Client: My target is an RNA polymerase sigma factor 70 region 4 type 2 domain-containing protein. What chemical problem does the site pose?

Consultant: Its helices present greasy side chains alongside glutamines and positively charged arginines, so a binder has to cover nonpolar surface while satisfying polar groups. Every structure and outcome here is computed, and none has been measured.

Client: The target sequence is: MDQRSDAEVYRAHATELTRFATVLVGPDSAHDVVAEAVIRMIGSRVWTRADDRRALLFRAVLFEAHNLHRSAARRRVREEKAAVPVAVTVDHEPAPEVWQAVRGLSPQQRAVVFFAYWQDLDVTAIADLLGVSDGTVRRQLARARGRLREVLG

The starting minibinder is: MEFKRIIIYVKNITFEEIEEIAEKLAEKLLEKYPDKKIVVFAADDEDGMMLLLNIVKDEDDEELEKKLKSEALDYLKEEGFEPSSVKSESL

The predicted pose of the binder on its target:
Amino acid sequence: MDQRSDAEVYRAHATELTRFATVLVGPDSAHDVVAEAVIRMIGSRVWTRADDRRALLFRAVLFEAHNLHRSAARRRVREEKAAVPVAVTVDHEPAPEVWQAVRGLSPQQRAVVFFAYWQDLDVTAIADLLGVSDGTVRRQLARARGRLREVLG
Amino acid sequence: MEFKRIIIYVKNITFEEIEEIAEKLAEKLLEKYPDKKIVVFAADDEDGMMLLLNIVKDEDDEELEKKLKSEALDYLKEEGFEPSSVKSESL
């Protein structure tokens, strides 16, 4: 049952992991980042002992995305202008301008924005997942919100 | 696979400044150590502003940790900031 159980866990979270990776590195690299992160994590001793495998997968994607080669990520961002899925403007879905502003955020800021707005995690849950203080998460959210306000006018 | 964290407190720095330092240091480390998984966060707590160097290791590598610590300290000094304390911990 081991291999089937791992595959079922991956399939249960694949969509949310891909959305996270897309926020971090763009749509062209997102699937590769998720695949690499999942392969590395599922083969690890941390995975076999874990109580919260979903959180481990998000951390693995974060680590994989953060180390993506900069020139490849920059090239894909330029190409995304033509191919990026555009969210309709509603209160809880970002507009195209918001997606452009999100790509202008630091990797740390992109992560906190994703967890706060797409995953509805509170500050404490985000802080626990990232291994930082609640104050750090609040600072990062405030800075990200300020950036988004500037872009949206 | 092991998760380790180097914690470097920095004096007389704003959160905006340490955030910029964290991002630029991450780029420098990625270029120098492309085969390592290193994530740099800017953070703060009651003791002050800090850099968090998060490392994924398959085995204990004291030489890597020592090199990364030295790189971060040197970079901080080059940019005009004073590190105040350094710690390591397992996650």

The first variant makes the binder mutations K36N and L53I. Lys36, in a loop, grazes target Asn67, while Leu53, in strand 3, has no lasting target contact. How does it fare?

Consultant: It scores above the start and becomes the running best. Neither new residue adds a contact, though neighbouring binder Lys37 now reaches target Phe63. Neither mutation can be credited alone.

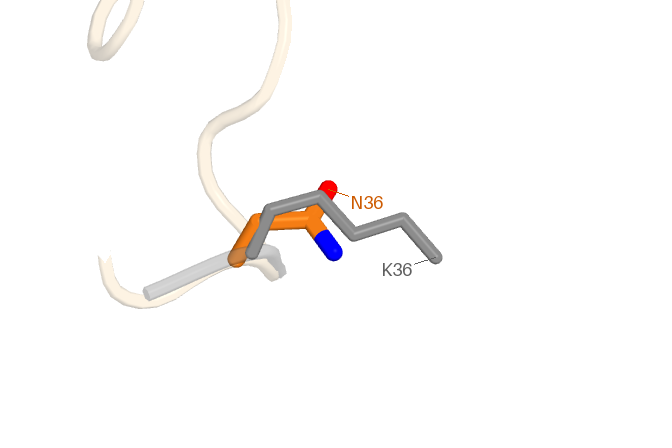
K36N, with the old side chain gray and the new orange; target residues, blue in close-ups, are too distant to appear here. The close-ups each come from a single predicted structure, whose polar contacts are dashed; the discussion ignores those that don't recur across predictions.

Client: What about K37I with V56D? Lys37, in strand 2, forms a salt bridge with target Glu64 and touches Arg40, Phe63 and Asn67. Binder Val56, in strand 3, also meets that phenylalanine.

Consultant: The pair is expected to hurt. Asp56 pairs with target Arg40, but Ile37 keeps only the Arg40 and Phe63 contacts. The new salt bridge probably cannot repay losing the old one and uncovering part of the ring.

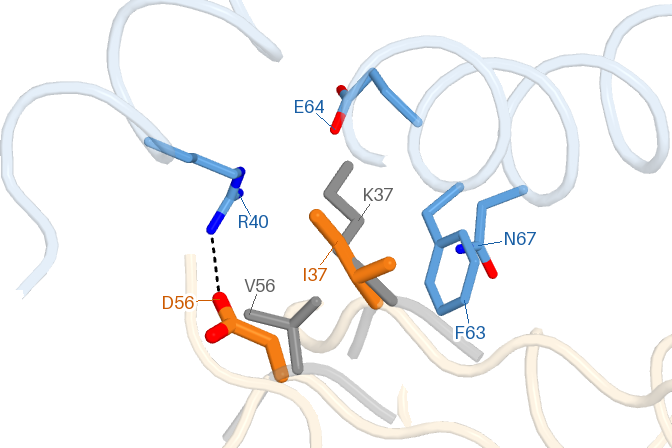
K37I and V56D beside target Arg40, Phe63, Glu64 and Asn67.

Client: And E19Q with I55K? Glu19, in helix 1, hydrogen-bonds to target Gln109 and Gln140 and pairs with Arg143. Ile55, in strand 3, skims target Phe63.

Consultant: This variant scores below the running best. Gln19 loses the salt bridge and the bond to target Gln109, while Lys55 stays marginal. The missing negative charge is a plausible cause, though the lysine may contribute.

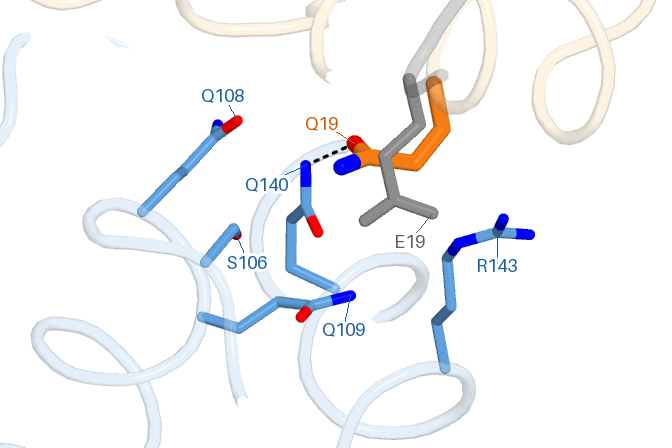
E19Q among target Gln109, Gln140 and Arg143.

Client: F3Y with A42Q? Phe3, in strand 1, rests against target Met41, Val46 and Phe63. The backbone of Ala42, in strand 2, hydrogen-bonds to target Gln108.

Consultant: Together they are predicted to be harmful. Both positions keep those partners, so the local contacts offer no explanation. Elsewhere some contacts form and others vanish, including binder Met1 with target Met41.

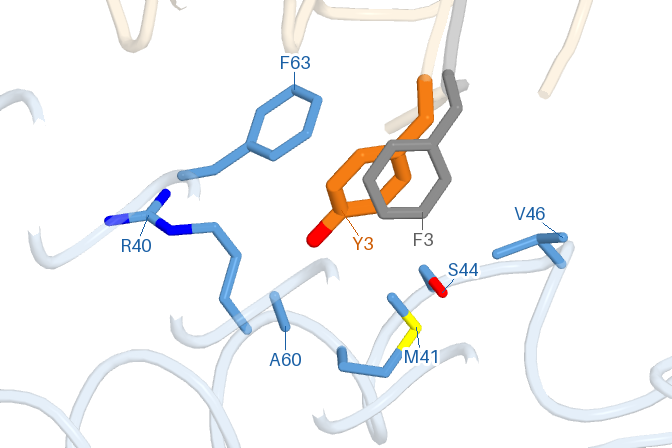
F3Y near target Met41, Val46 and Phe63.

Client: What if the same residues undergo F3G and A42H?

Consultant: That is inferior by the score. His42 adds hydrogen bonds to target Gln108 and Gln140, but Gly3 has no side chain to cover the hydrophobic patch, which likely outweighs them.

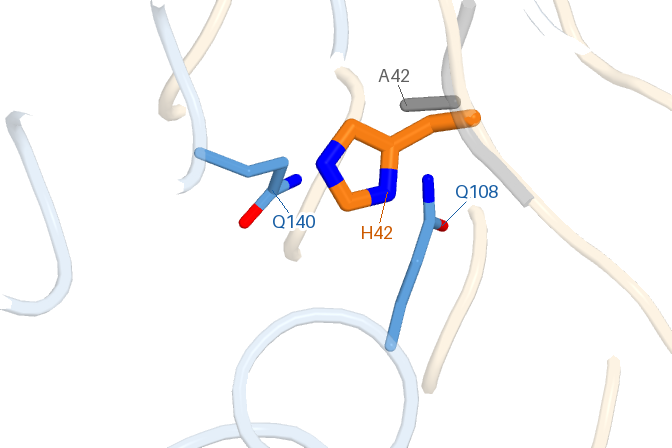
A42H with target Gln108 and Gln140.

Client: How about E27W? Glu27, in helix 1, has no regular partner on the target.

Consultant: It is predicted to be damaging. Trp27 lies against target Arg70 and Ala73, while binder Glu23 loses target Ser106. The bulky ring may disturb how the helix sits.

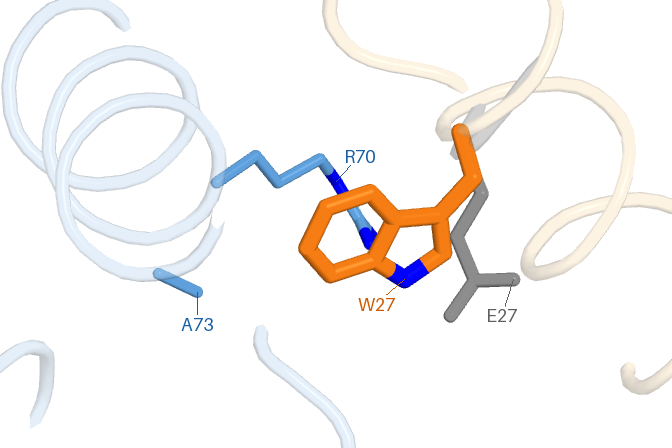
E27W beside target Arg70 and Ala73.

Client: F3M with V39N? Phe3 covers the hydrophobic patch, and Val39, in strand 2, touches target Phe63 and His66.

Consultant: These are expected to hurt. Met3 retains only target Phe63, and Asn39 keeps both neighbours but brings a polar amide. Poorer nonpolar coverage at either position could be responsible.

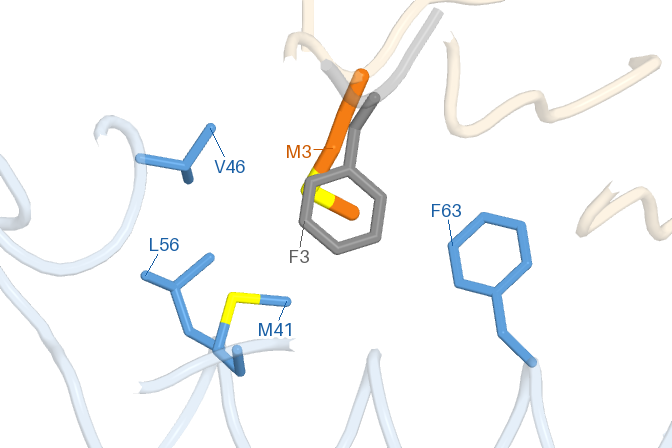
F3M near target Met41, Val46, Leu56 and Phe63.

Client: And M1Q with F15Y? Met1, at the chain's start, touches target Arg40, Met41 and Ser44. Phe15, in helix 1, lies against target Arg139, Gln140 and Arg143.

Consultant: The variant scores far below the running best. The binder shifts position, Gln1 makes only glancing contact, and Tyr15 hydrogen-bonds to target Gln140 but leaves Arg139. Bonds to target Leu130 and Gln109 also disappear. Either increase in polarity might drive the shift.

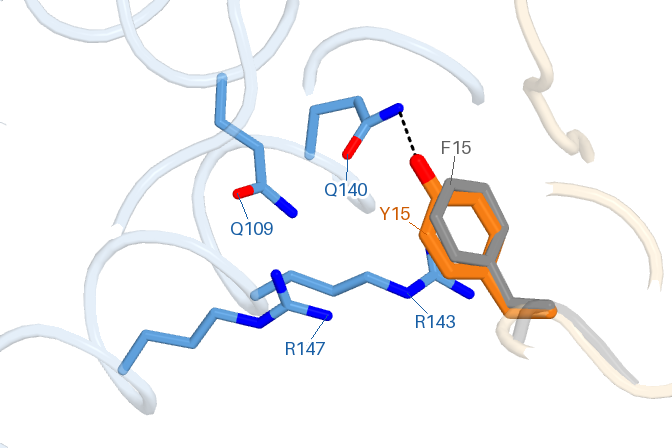
F15Y near target Gln109, Gln140, Arg143 and Arg147, with the old binder overlaid on the new pose.

Client: What does E19D do to the acid that engages target Gln109, Gln140 and Arg143?

Consultant: It is predicted to be advantageous and is carried forward. Asp19 keeps all those interactions, and binder Asp44 gains a hydrogen bond to the backbone of target Thr136. A shorter acid may hold the same network with less flexibility.

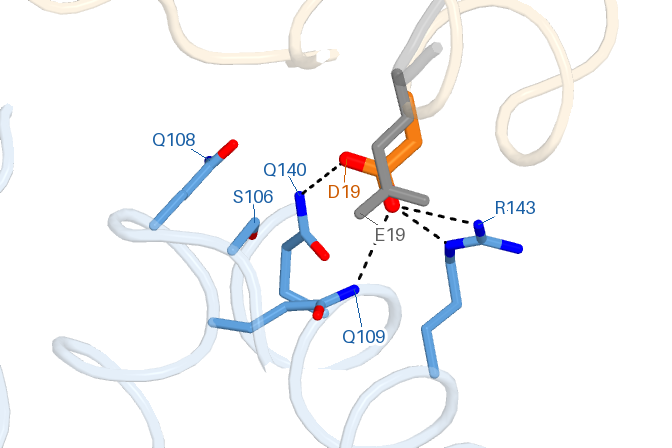
E19D among target Gln109, Gln140 and Arg143.

Client: Then D19L with E23M? Asp19 holds that network, and Glu23, a helical turn along, touches target Ser106 and pairs with Arg147.

Consultant: They are predicted to be very harmful. Leu19 still touches target Arg143 and Met23 touches target Ser106, but their salt bridges and hydrogen bonds are gone. Nonpolar side chains presumably leave this polar surface unsatisfied.

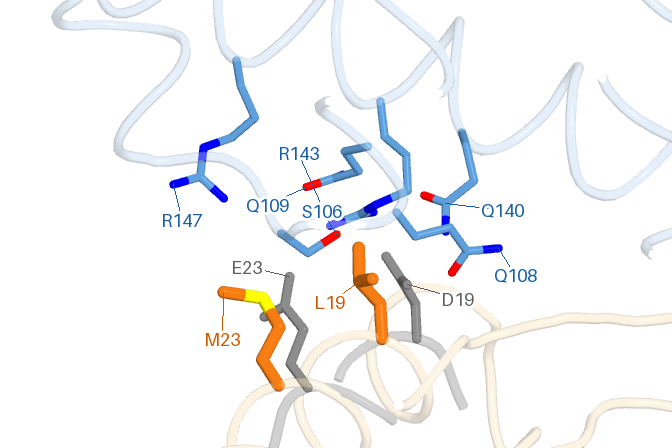
D19L and E23M facing target Ser106, Gln109, Gln140, Arg143 and Arg147.

Client: A43G? Ala43, in strand 2, sits against target Thr136.

Consultant: It is predicted to be tolerated, without benefit, so alanine stays. Gly43 only brushes the threonine, suggesting the methyl contributes little in this design.

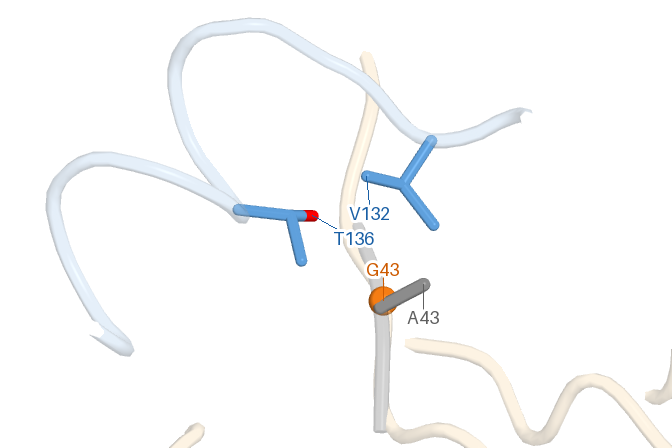
A43G beside target Val132 and Thr136.

Client: What about A43E at that spot, together with E31D? Glu31, in helix 1, just reaches target Arg70.

Consultant: The combination is inferior by the score. Asp31 pairs with that arginine, and Glu43 hydrogen-bonds to target Ser133 and Thr136. However, binder Asp44 loses bonds to Thr136, and binder Asp19 loses target Gln109. The new bonds may come at the expense of better ones.

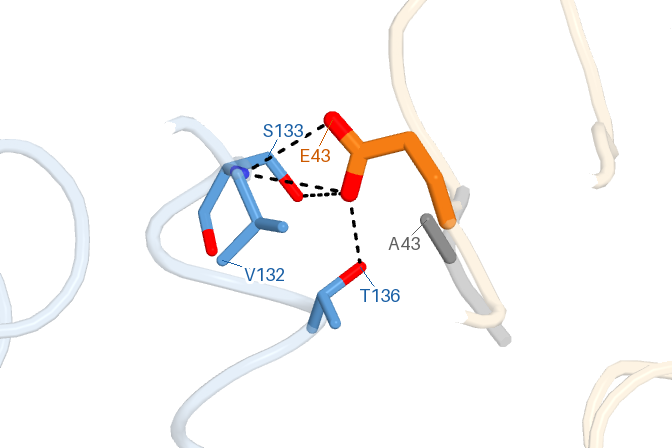
A43E with target Val132, Ser133 and Thr136.

Client: And E20D? Glu20, in helix 1, makes no consistent target contact.

Consultant: It scores about level with the running best and is not kept. Asp20 forms a salt bridge with target Arg143, perhaps redundant because binder Asp19 already supplies one.

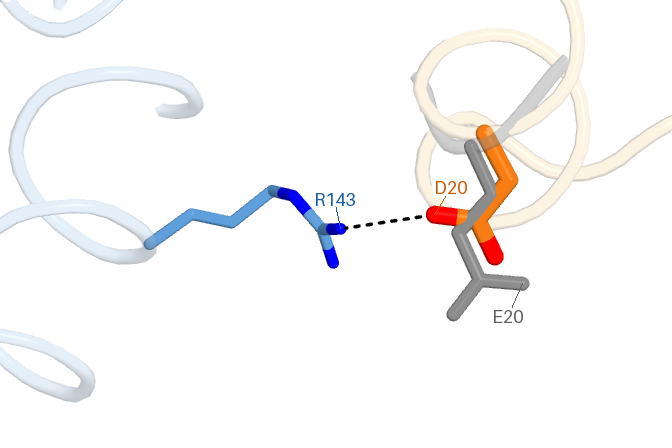
E20D near target Arg143.

Client: V56L with A72G? Val56 touches target Phe63, while Ala72, in helix 2, has no stable target partner.

Consultant: This variant is superior by the score, and both mutations join the running best. Binder Leu56 spans target Arg40, Met41 and Phe63, and binder Phe3 gains target Arg59. Gly72 remains out of contact. Fuller coverage by leucine is the likely reason, though no variant isolates it.

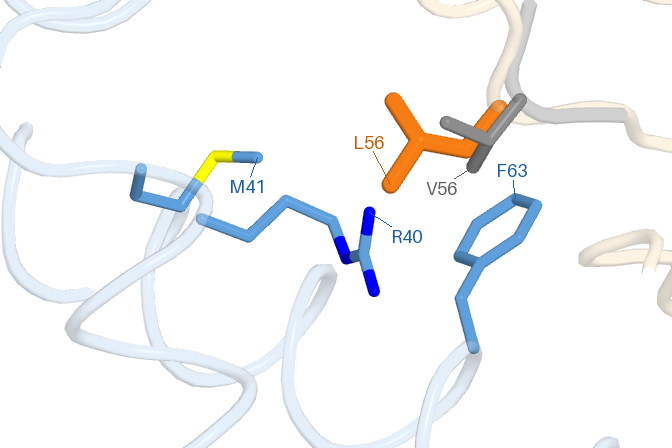
V56L beside target Arg40, Met41 and Phe63.

Client: How does A43G fare on this background, where Ala43 only skims target Val132 and Thr136?

Consultant: Here it is expected to hurt. Gly43 brushes only the threonine, and binder Arg5 loses its bond to target Leu130 and its packing against Gly131. Glycine may loosen the strand, at a cost that depends on the surrounding sequence.

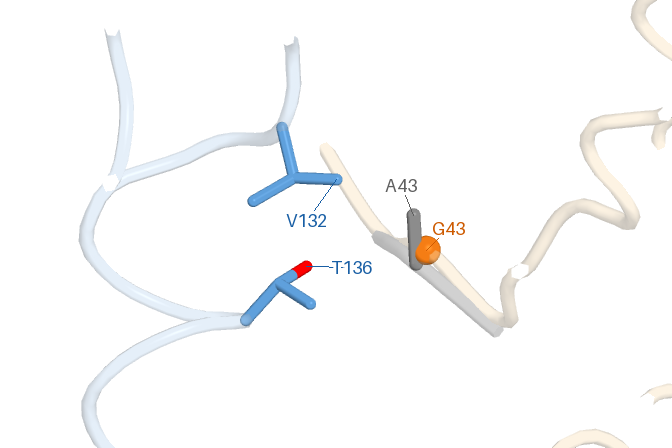
A43G near target Val132 and Thr136.

Client: And E20D with A26G? Neither of these helix 1 residues reliably contacts the target.

Consultant: They are predicted to be harmless but no better, so the running best stands. Asp20 pairs with target Arg143 and Arg147, and Gly26 grazes target His66. Those arginines already have acidic partners, which may limit any gain.

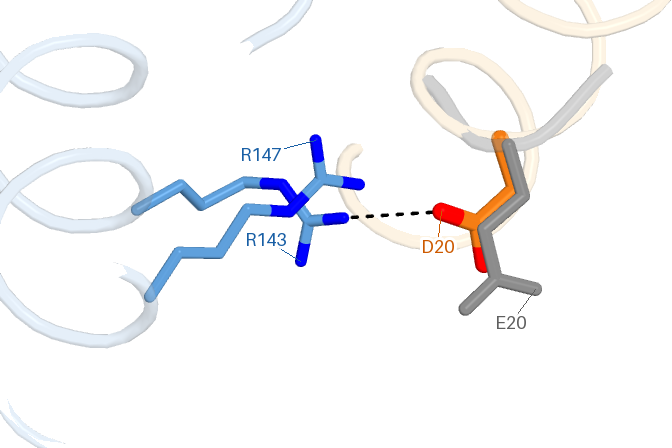
E20D with target Arg143 and Arg147.

Client: Which design is best overall?

Consultant: The one carrying K36N, L53I, E19D, V56L and A72G. It scores far above the start, and its interface is predicted with confidence.

Its sequence is: MEFKRIIIYVKNITFEEIDEIAEKLAEKLLEKYPDNKIVVFAADDEDGMMLLINILKDEDDEELEKKLKSEGLDYLKEEGFEPSSVKSESL

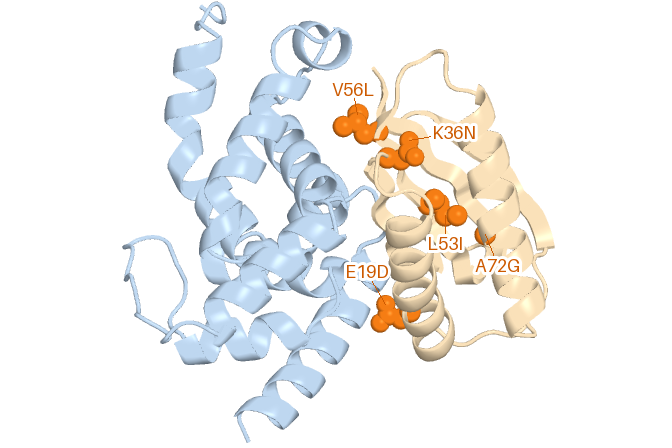
The final complex, with the target pale blue, the binder pale orange and side chains that differ from the start as orange spheres.

Client: So what does this target want from a binder?

Consultant: Over target Met41, Val46 and Phe63, the predictions favor nonpolar binder residues: Phe3, Val39 and Leu56. Across the polar face they favor acids, especially the short Asp19 at target Gln109, Gln140 and Arg143, with Glu23 at target Arg147 and Asp44 at target Thr136 and Arg139. The best design also retains its own aromatic Phe15 and Phe41, Lys37 for target Glu64, a small Ala43, and backbone hydrogen bonds along strand 2.

They disfavor stripping the acids of their charge, making the hydrophobic contacts smaller or more polar, and adding bulk that disturbs existing contacts, though much of that evidence comes from paired mutations. Extra salt bridges to arginines that already have partners bring no predicted gain.